# Editing a minibinder against a DUF1934 protein

The target is a DUF1934 domain-containing protein from Brevibacillus.

Target sequence: MQNVTIQLVITHTADRQTERTELRYPGRAANRENGWYFSYTEQVEGIGEVGTILKIALSEVTLLRQGKLQMKQVFAKGKSSECHYVSPHGRFRMETYTRMLRIEREEERPAAIRTQYQLWLDGQYLGEYELDVRIDWE

Starting binder: DDFRRFLYRRSLRRFFSRLGKRLYEEYGIRLRLSFDEDDDRVSVYVNGVRYTLVRFFRLIFYFQ

Backbone model:
């Protein structure tokens, strides 16, 4: 396992308004047969620590949260994924539709991701999202 | 256009009704959804405190 710094920028647009969130976490990286795995601990206000895994495969990215927030999002261009999102405020059926996914690699290691997607919870459209991830290899 | 907006508003009212019930039963939190007549924007009131839709979704679903 190798130490990395994971930088995330989430942009959410709904009701003609946009919010941008920047996050930065220390993490660990491991190469496996089916892709690179990155693990980090999120600090979520009101919840505490949430364990998170980001898996980067050839043309697919999986984001998994475990603990008081439970979810699994799969990003793959032109595809929908569905999971149960569990939070302190309830359990929701979450759908993610990926409009765009770009994975940038340097020396055959992931360096950056950009994905644009739509979210629904229990059939309610939440808006347009963009997730930008940068992996700083140490 | 107007019909899509109508369906969107109806969808939001249904979603917020279900979420509001859960939050009230679990935490005593009162939610109210409001649509501005002039600019057609959505406001979410949480125990009387006003939030935009994007801010509310960020707070309730922890996408940070």
């Amino acid at each position: 396992m190798q130490n990395v710094t994971i930088q995330l920028v989430i942009t959410h647009t709904a009701d003609r308004q946009t919010e941008r969130t920047e996050l930065r976490y220390p993490g660990r990286a491991a190469n496996r047969e089916n892709g690179w795995y990155f693990s980090y601990t999120e600090q979520v206000e009101g919840i505490g620590e949430v364990g998170t895994i980001l898996k980067i495969a050839l043309s697919e990215v999986t984001l998994l949260r475990q603990g008081k927030l439970q979810m699994k999002q799969v990003f793959a261009k032109g595809k929908s994924s569905e999971c149960h999102y569990v939070s302190p405020h309830g359990r929701f059926r979450m759908e993610t539709y990926t409009r765009m996914l770009r994975i940038e690699r340097e020396e055959e290691r992931p360096a950056a991701i950009r994905t644009q997607y739509q979210l629904w919870l229990d059939g309610q459209y939440l808006g347009e999202y963009e997730l930008d991830v940068r992996i700083d290899w140490e | 256009d107007d019909f899509r907006r109508f369906l969107y508003r109806r969808s939001l009212r249904r979603f917020f009704s279900r979420l509001g019930k859960r939050l009230y039963e679990e935490y005593g939190i009162r939610l109210r959804l409001s649509f501005d007549e002039d600019d057609d924007r959505v406001s979410v009131y949480v125990n009387g405190v006003r939030y935009t839709l994007v801010r509310f979704f960020r707070l309730i679903f922890y996408f940070q």

All structures and outcomes here are computed predictions, not measurements.

## Variant 1

Problem: The starting binder is the first baseline. What does F15K do in its first helix?

Solution: Predicted binding is greatly reduced, and no reliable complex emerges. The binder's Phe15 lies against the target's Phe92, Leu121 and Gln124, a largely nonpolar patch that probably suits a charge poorly.

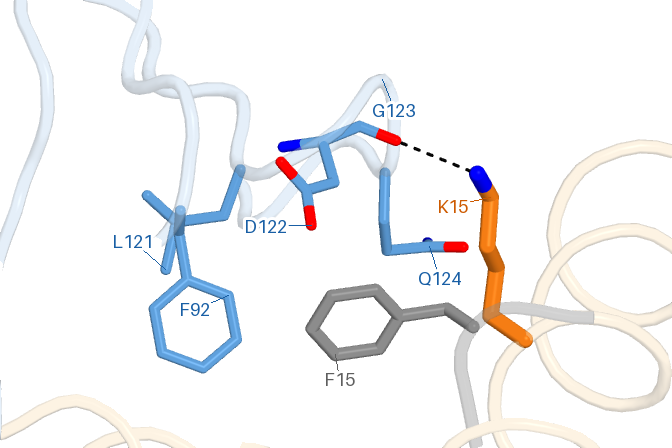
F15K beside target Phe92, Leu121 and Gln124, with the old side chain gray, the new one orange and target residues blue. Each close-up shows one of several predicted models, with close polar atoms joined by dashes; the text goes by what most predictions agree on, which may be fewer bonds.

## Variant 2

Problem: How do R22G, R55Y and R58E fare together?

Solution: The predicted effect is strongly negative, leaving the placement uncertain. Binder Arg55 and Arg58 both form salt bridges with target Glu19. Removing these and bringing an acid nearby may be costly, though glycine could also loosen the first helix.

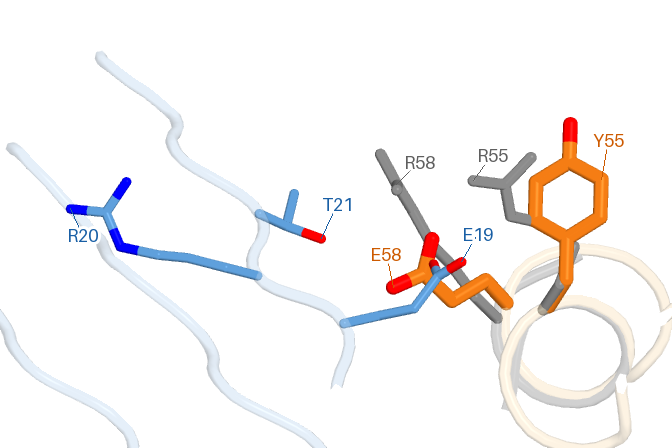
R58E and R55Y, laid onto the baseline pose, near target Glu19 and Thr21.

## Variant 3

Problem: What follows from L12D, V54T and I60Y?

Solution: This is a poorer predicted binder. Binder Asp12 hydrogen-bonds to target Gln124 but gives up leucine's packing, while Thr54 loses touch with target Gln17 and Glu19. Binder Tyr60 still meets target His89. No single edit can be blamed.

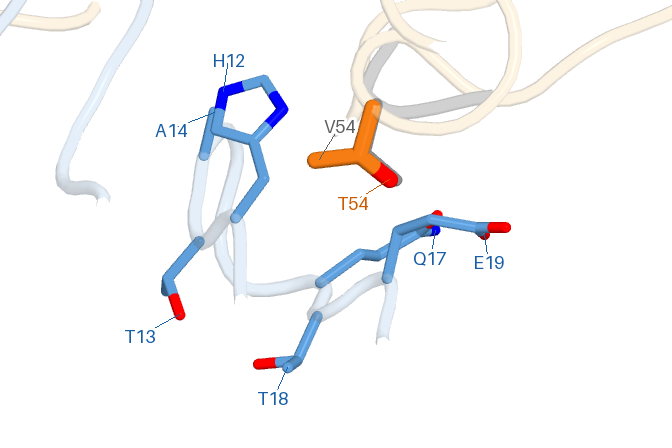
V54T beside target His12, Ala14, Gln17 and Glu19.

## Variant 4

Problem: What does F61N do in the second helix?

Solution: Predicted binding is essentially unchanged. Binder Asn61 keeps the backbone hydrogen bond to target Tyr85 but loses the ring's packing against Tyr85, Phe92 and Leu121. New contacts elsewhere, including binder Leu19 with target Phe92, may compensate.

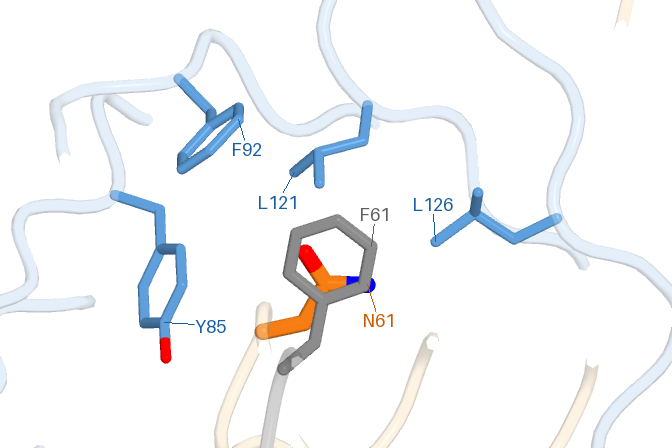
F61N near target Tyr85, Phe92 and Leu121.

## Variant 5

Problem: What is the effect of F15R?

Solution: The variant is a far poorer predicted binder, with no dependable pose. Arginine fares like lysine, suggesting that the target's Phe92 and Leu121 need a nonpolar partner here.

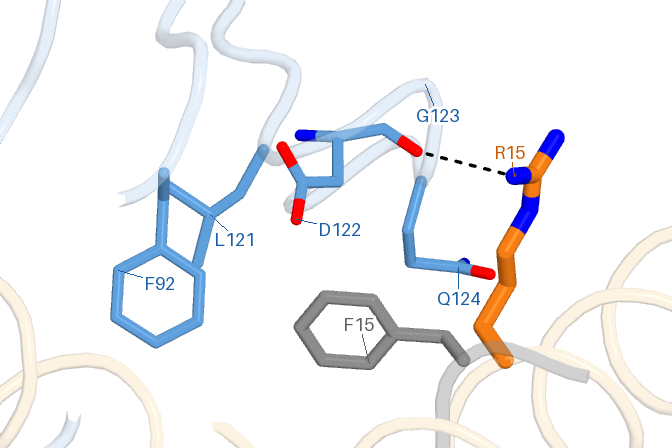
F15R beside target Phe92, Leu121 and Gln124.

## Variant 6

Problem: How does V54L fare in the second helix?

Solution: Predicted binding is greatly improved, and this becomes the baseline. Binder Leu54 retains target His12, Ala14, Gln17 and Glu19, trading Thr13 for Thr18. Leucine's longer reach and greater liking for helices may seat it better on these strands. Binder Asp2 also gains a salt bridge to target Arg16, and Arg5 and Tyr8 engage target Asp15.

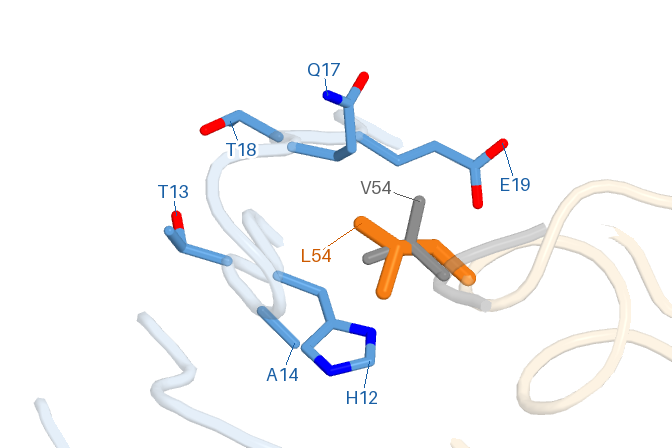
V54L beside target His12, Ala14, Gln17, Thr18 and Glu19.

## Variant 7

Problem: With V54L in place, what does L19K do in the first helix?

Solution: The predicted effect is negative. Binder Lys19 keeps leucine's contact with target Phe92 and pairs with Asp122, but binder Arg22 loses both those partners. The new salt bridge apparently just displaces an existing one.

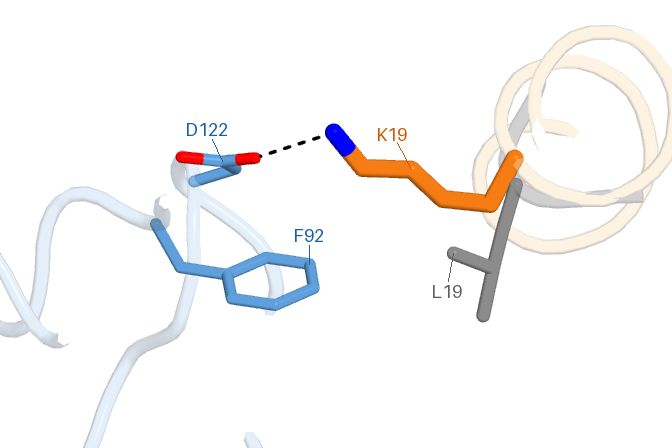
L19K near target Phe92 and Asp122.

## Variant 8

Problem: What comes of L23Y, one helical turn along?

Solution: Predicted binding holds steady. Binder Leu23 only grazes target His89, whereas tyrosine rests against it, so extra contact here seems to be worth little.

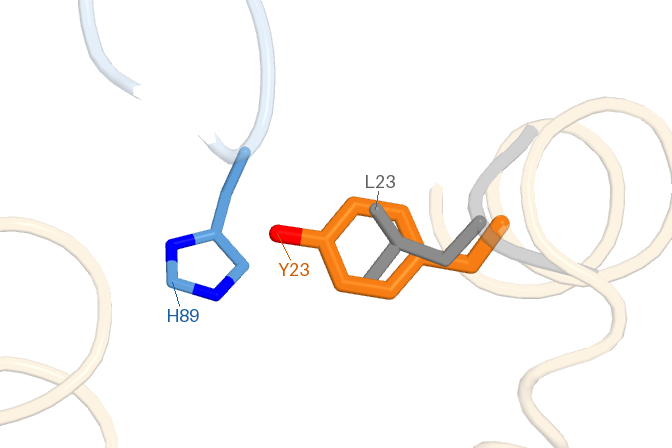
L23Y beside target His89.

## Variant 9

Problem: And what comes of L23H?

Solution: Predicted binding is reduced, although binder His23 lies against target His89 and hydrogen-bonds to its side chain and backbone. These contacts do not explain the decline.

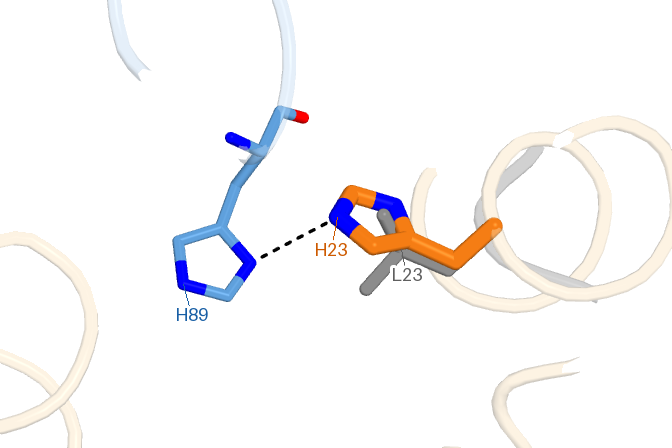
L23H beside target His89.

## Variant 10

Problem: What does L53F do at the start of the second helix?

Solution: It gives a poorer predicted binder. Binder Leu53 skims target Asp15, and phenylalanine merely skims Ala14 and Leu126. The bulkier ring may disturb its neighbors, since binder Leu54 loses target Ala14 and Phe57 loses target His12.

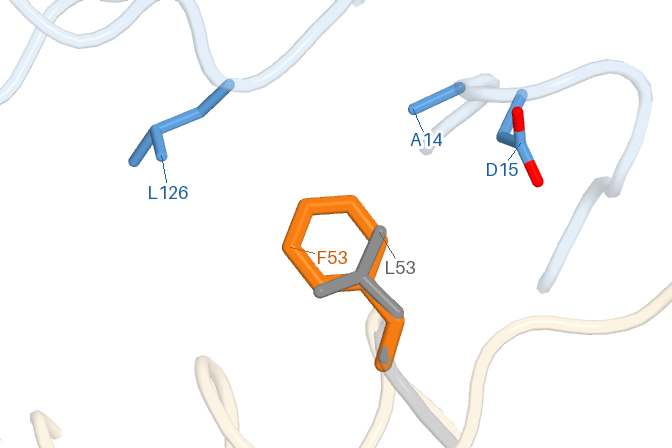
L53F near target Ala14, Asp15 and Leu126.

## Variant 11

Problem: How do L12Q, L54S and I60Y fare together?

Solution: Predicted binding is sharply reduced. Binder Ser54 hydrogen-bonds to target His12 but no longer reaches Ala14, Gln17 or Thr18. Binder Gln12 has little hold on target Gln124, while Tyr60 leans on target His89. Losing the leucines is a plausible cause, though neither edit is isolated.

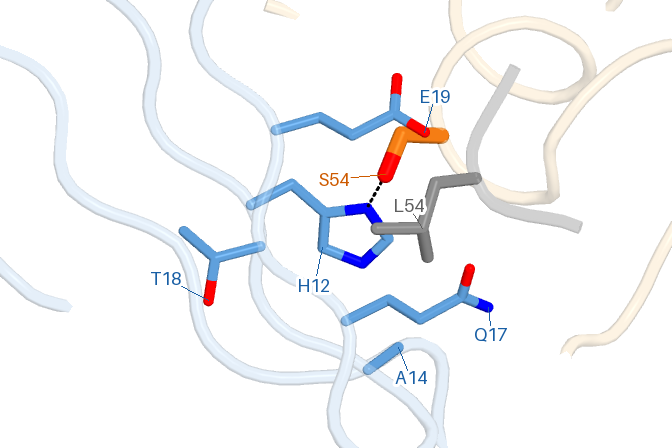
L54S near target His12, Ala14 and Glu19.

## Variant 12

Problem: What follows from Y8F, V42L and I60F?

Solution: This is a better predicted binder, and all three edits join the baseline. Binder Phe8 loses a hydrogen bond to the backbone of target Tyr125 but adds contact with Ala14. Binder Phe60 settles against target His89 with a backbone hydrogen bond, while Leu42, like valine, hardly reaches target Asp15. The credit cannot be divided.

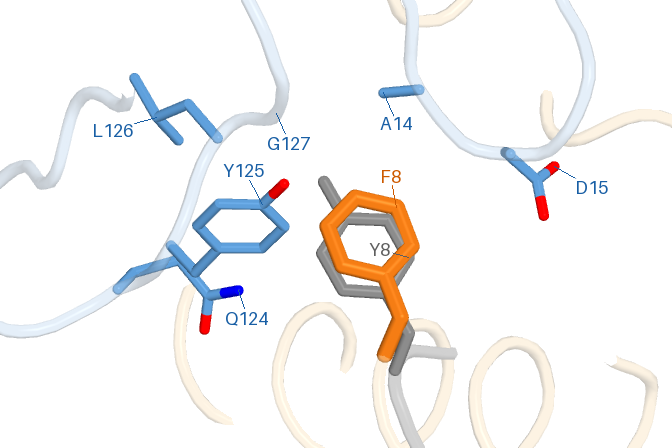
Y8F beside target Ala14, Asp15 and Tyr125.

## Variant 13

Problem: On this baseline, what do D2E, L42I and F61N do?

Solution: Their predicted effect is negative. Binder Glu2 preserves the salt bridge to target Arg16, and Ile42 meets target Asp15. Binder Asn61 loses the ring's packing and now the hydrogen bond to target Tyr85 too. F61N alone was neutral earlier, so its companions or the altered baseline may matter.

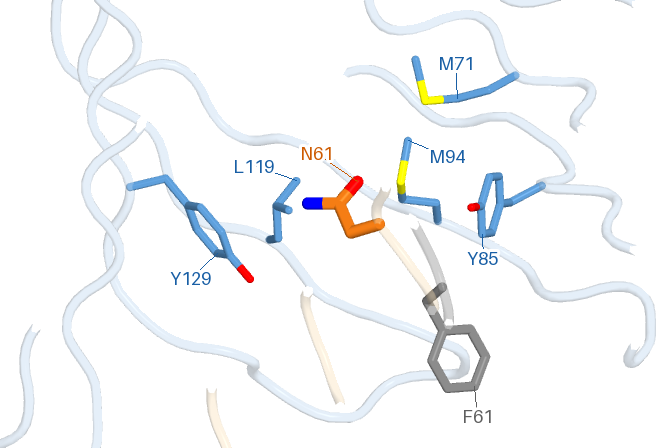
F61N, with the old binder laid onto the new pose, near target Tyr85, Met94 and Leu119.

## Variant 14

Problem: How does L59S fare in the second helix?

Solution: Predicted binding is about the same. Neither side chain at binder position 59 makes lasting contact with the target, which probably explains the tolerance.

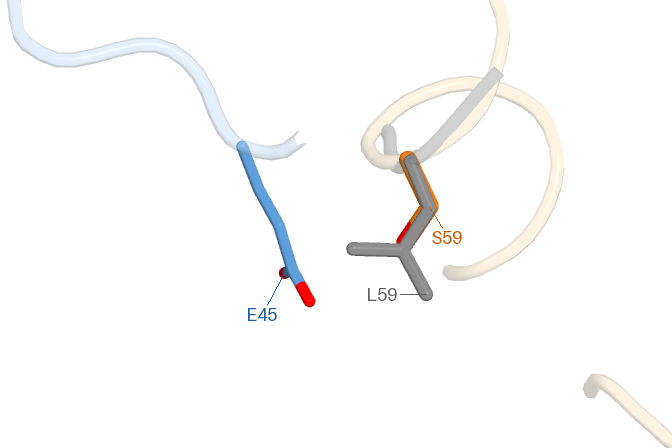
L59S with target Glu45.

## Variant 15

Problem: What is the effect of R58K?

Solution: The predicted effect is neutral. Binder Lys58 keeps arginine's contact with target Thr21, adding a hydrogen bond there and a salt bridge to Glu19. Either long, positive side chain seems adequate, and the baseline keeps arginine.

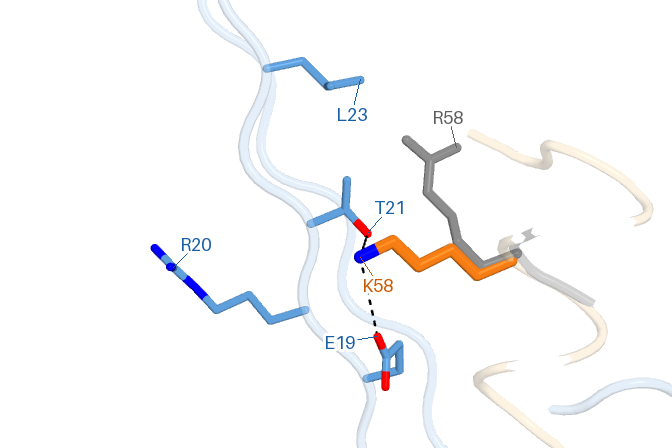
R58K beside target Glu19 and Thr21.

## Variant 16

Problem: What comes of Y27K, L42K and F60V?

Solution: The result is a much poorer predicted binder. Binder Lys27 retains the hydrogen bond to the backbone of target Pro88 but loses His89, and Val60 loses its backbone bond to that histidine. Binder Lys42 pairs with target Asp15, while Asp2 and Arg5 lose contacts with that loop. Either disturbance could contribute.

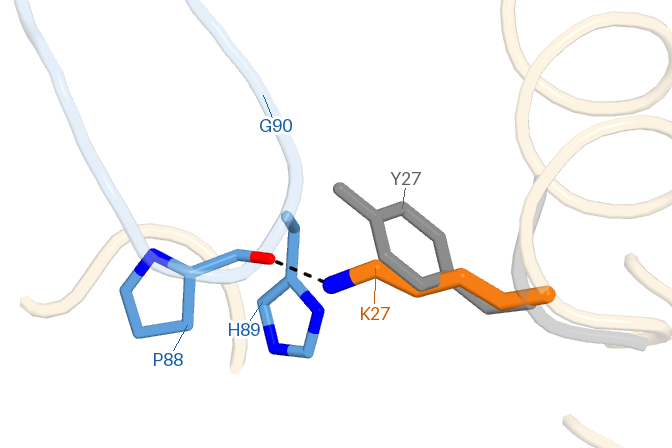
Y27K near target Pro88 and His89.

## Variant 17

Problem: What does R5P do early in the first helix?

Solution: Predicted binding is reduced. Binder Arg5 holds target Asp15 through a salt bridge and a hydrogen bond to its backbone, despite the like charge of target Arg16 nearby. Proline supplies neither and may distort the helix; binder Asp2 also loses its bridge to Arg16.

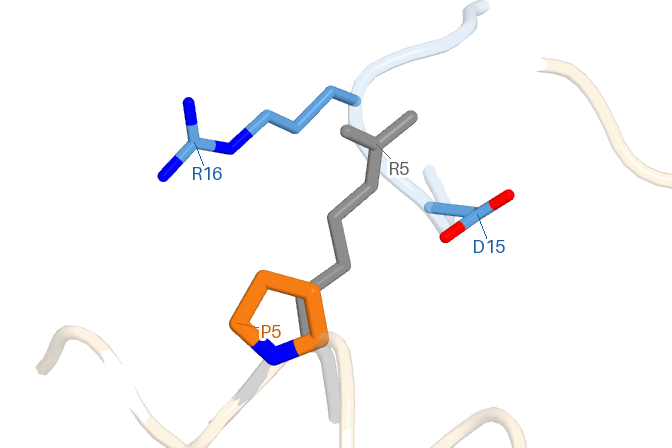
R5P near target Asp15 and Arg16.

## Variant 18

Problem: How do L23S, L54V and R58Q fare together?

Solution: The predicted effect is negative. Binder Ser23 lets go of target His89, and Gln58 replaces packing against target Thr21 with a hydrogen bond. Binder Val54 keeps leucine's partners, yet it reverses a favorable edit and so may contribute.

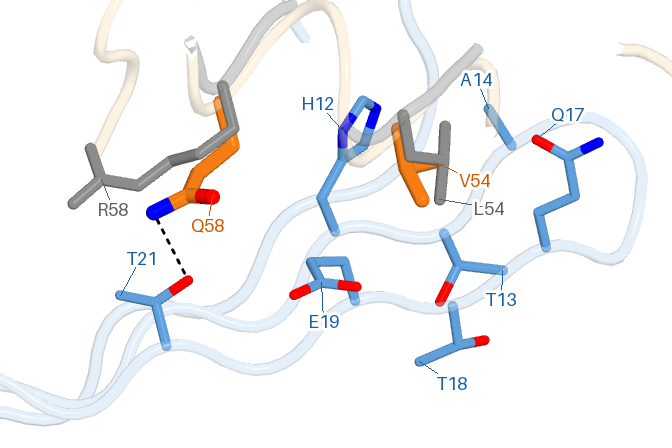
L54V and R58Q near target His12, Ala14, Glu19 and Thr21.

## What this target wants

The best design is variant 12, carrying Y8F, V42L, V54L and I60F. It is a far better predicted binder than the start, with a confidently modelled interface.

Final binder: DDFRRFLFRRSLRRFFSRLGKRLYEEYGIRLRLSFDEDDDRLSVYVNGVRYTLLRFFRLFFYFQ

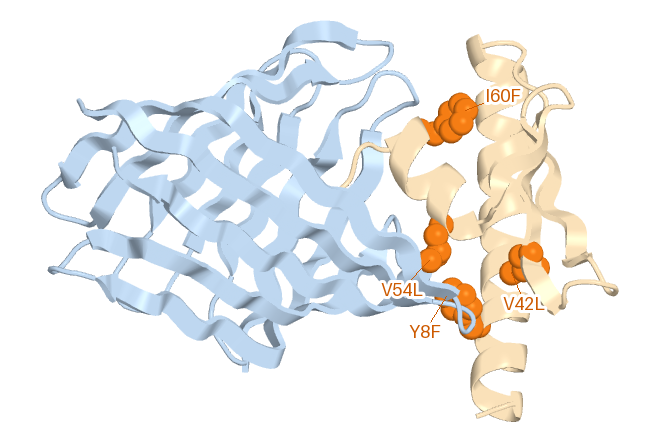
The final complex, with the target pale blue, the binder pale orange and side chains that differ from the start as orange spheres.

The predictions favor leucine at binder position 54, against the target's strands around His12 and Glu19, and phenylalanine at 15, beside target Leu121 and Gln124. They also favor keeping binder Arg5 for target Asp15, and nonpolar Leu19 for target Phe92, with Arg22 left to pair with target Asp122. Arginine or lysine serves at binder position 58.

Binder Phe8 and Phe60 are supported only as part of a group, and Tyr27 likewise has no separate test. Binder Phe57, Tyr62 and Phe63 cover largely nonpolar target surface but are never edited. Position 59 tolerates serine, while the need for a ring at 61 is unsettled.

The predictions argue against a positive charge at binder position 15 or 19, proline at 5, histidine at 23 and phenylalanine at 53. An added hydrogen bond or salt bridge does not by itself make a better predicted binder.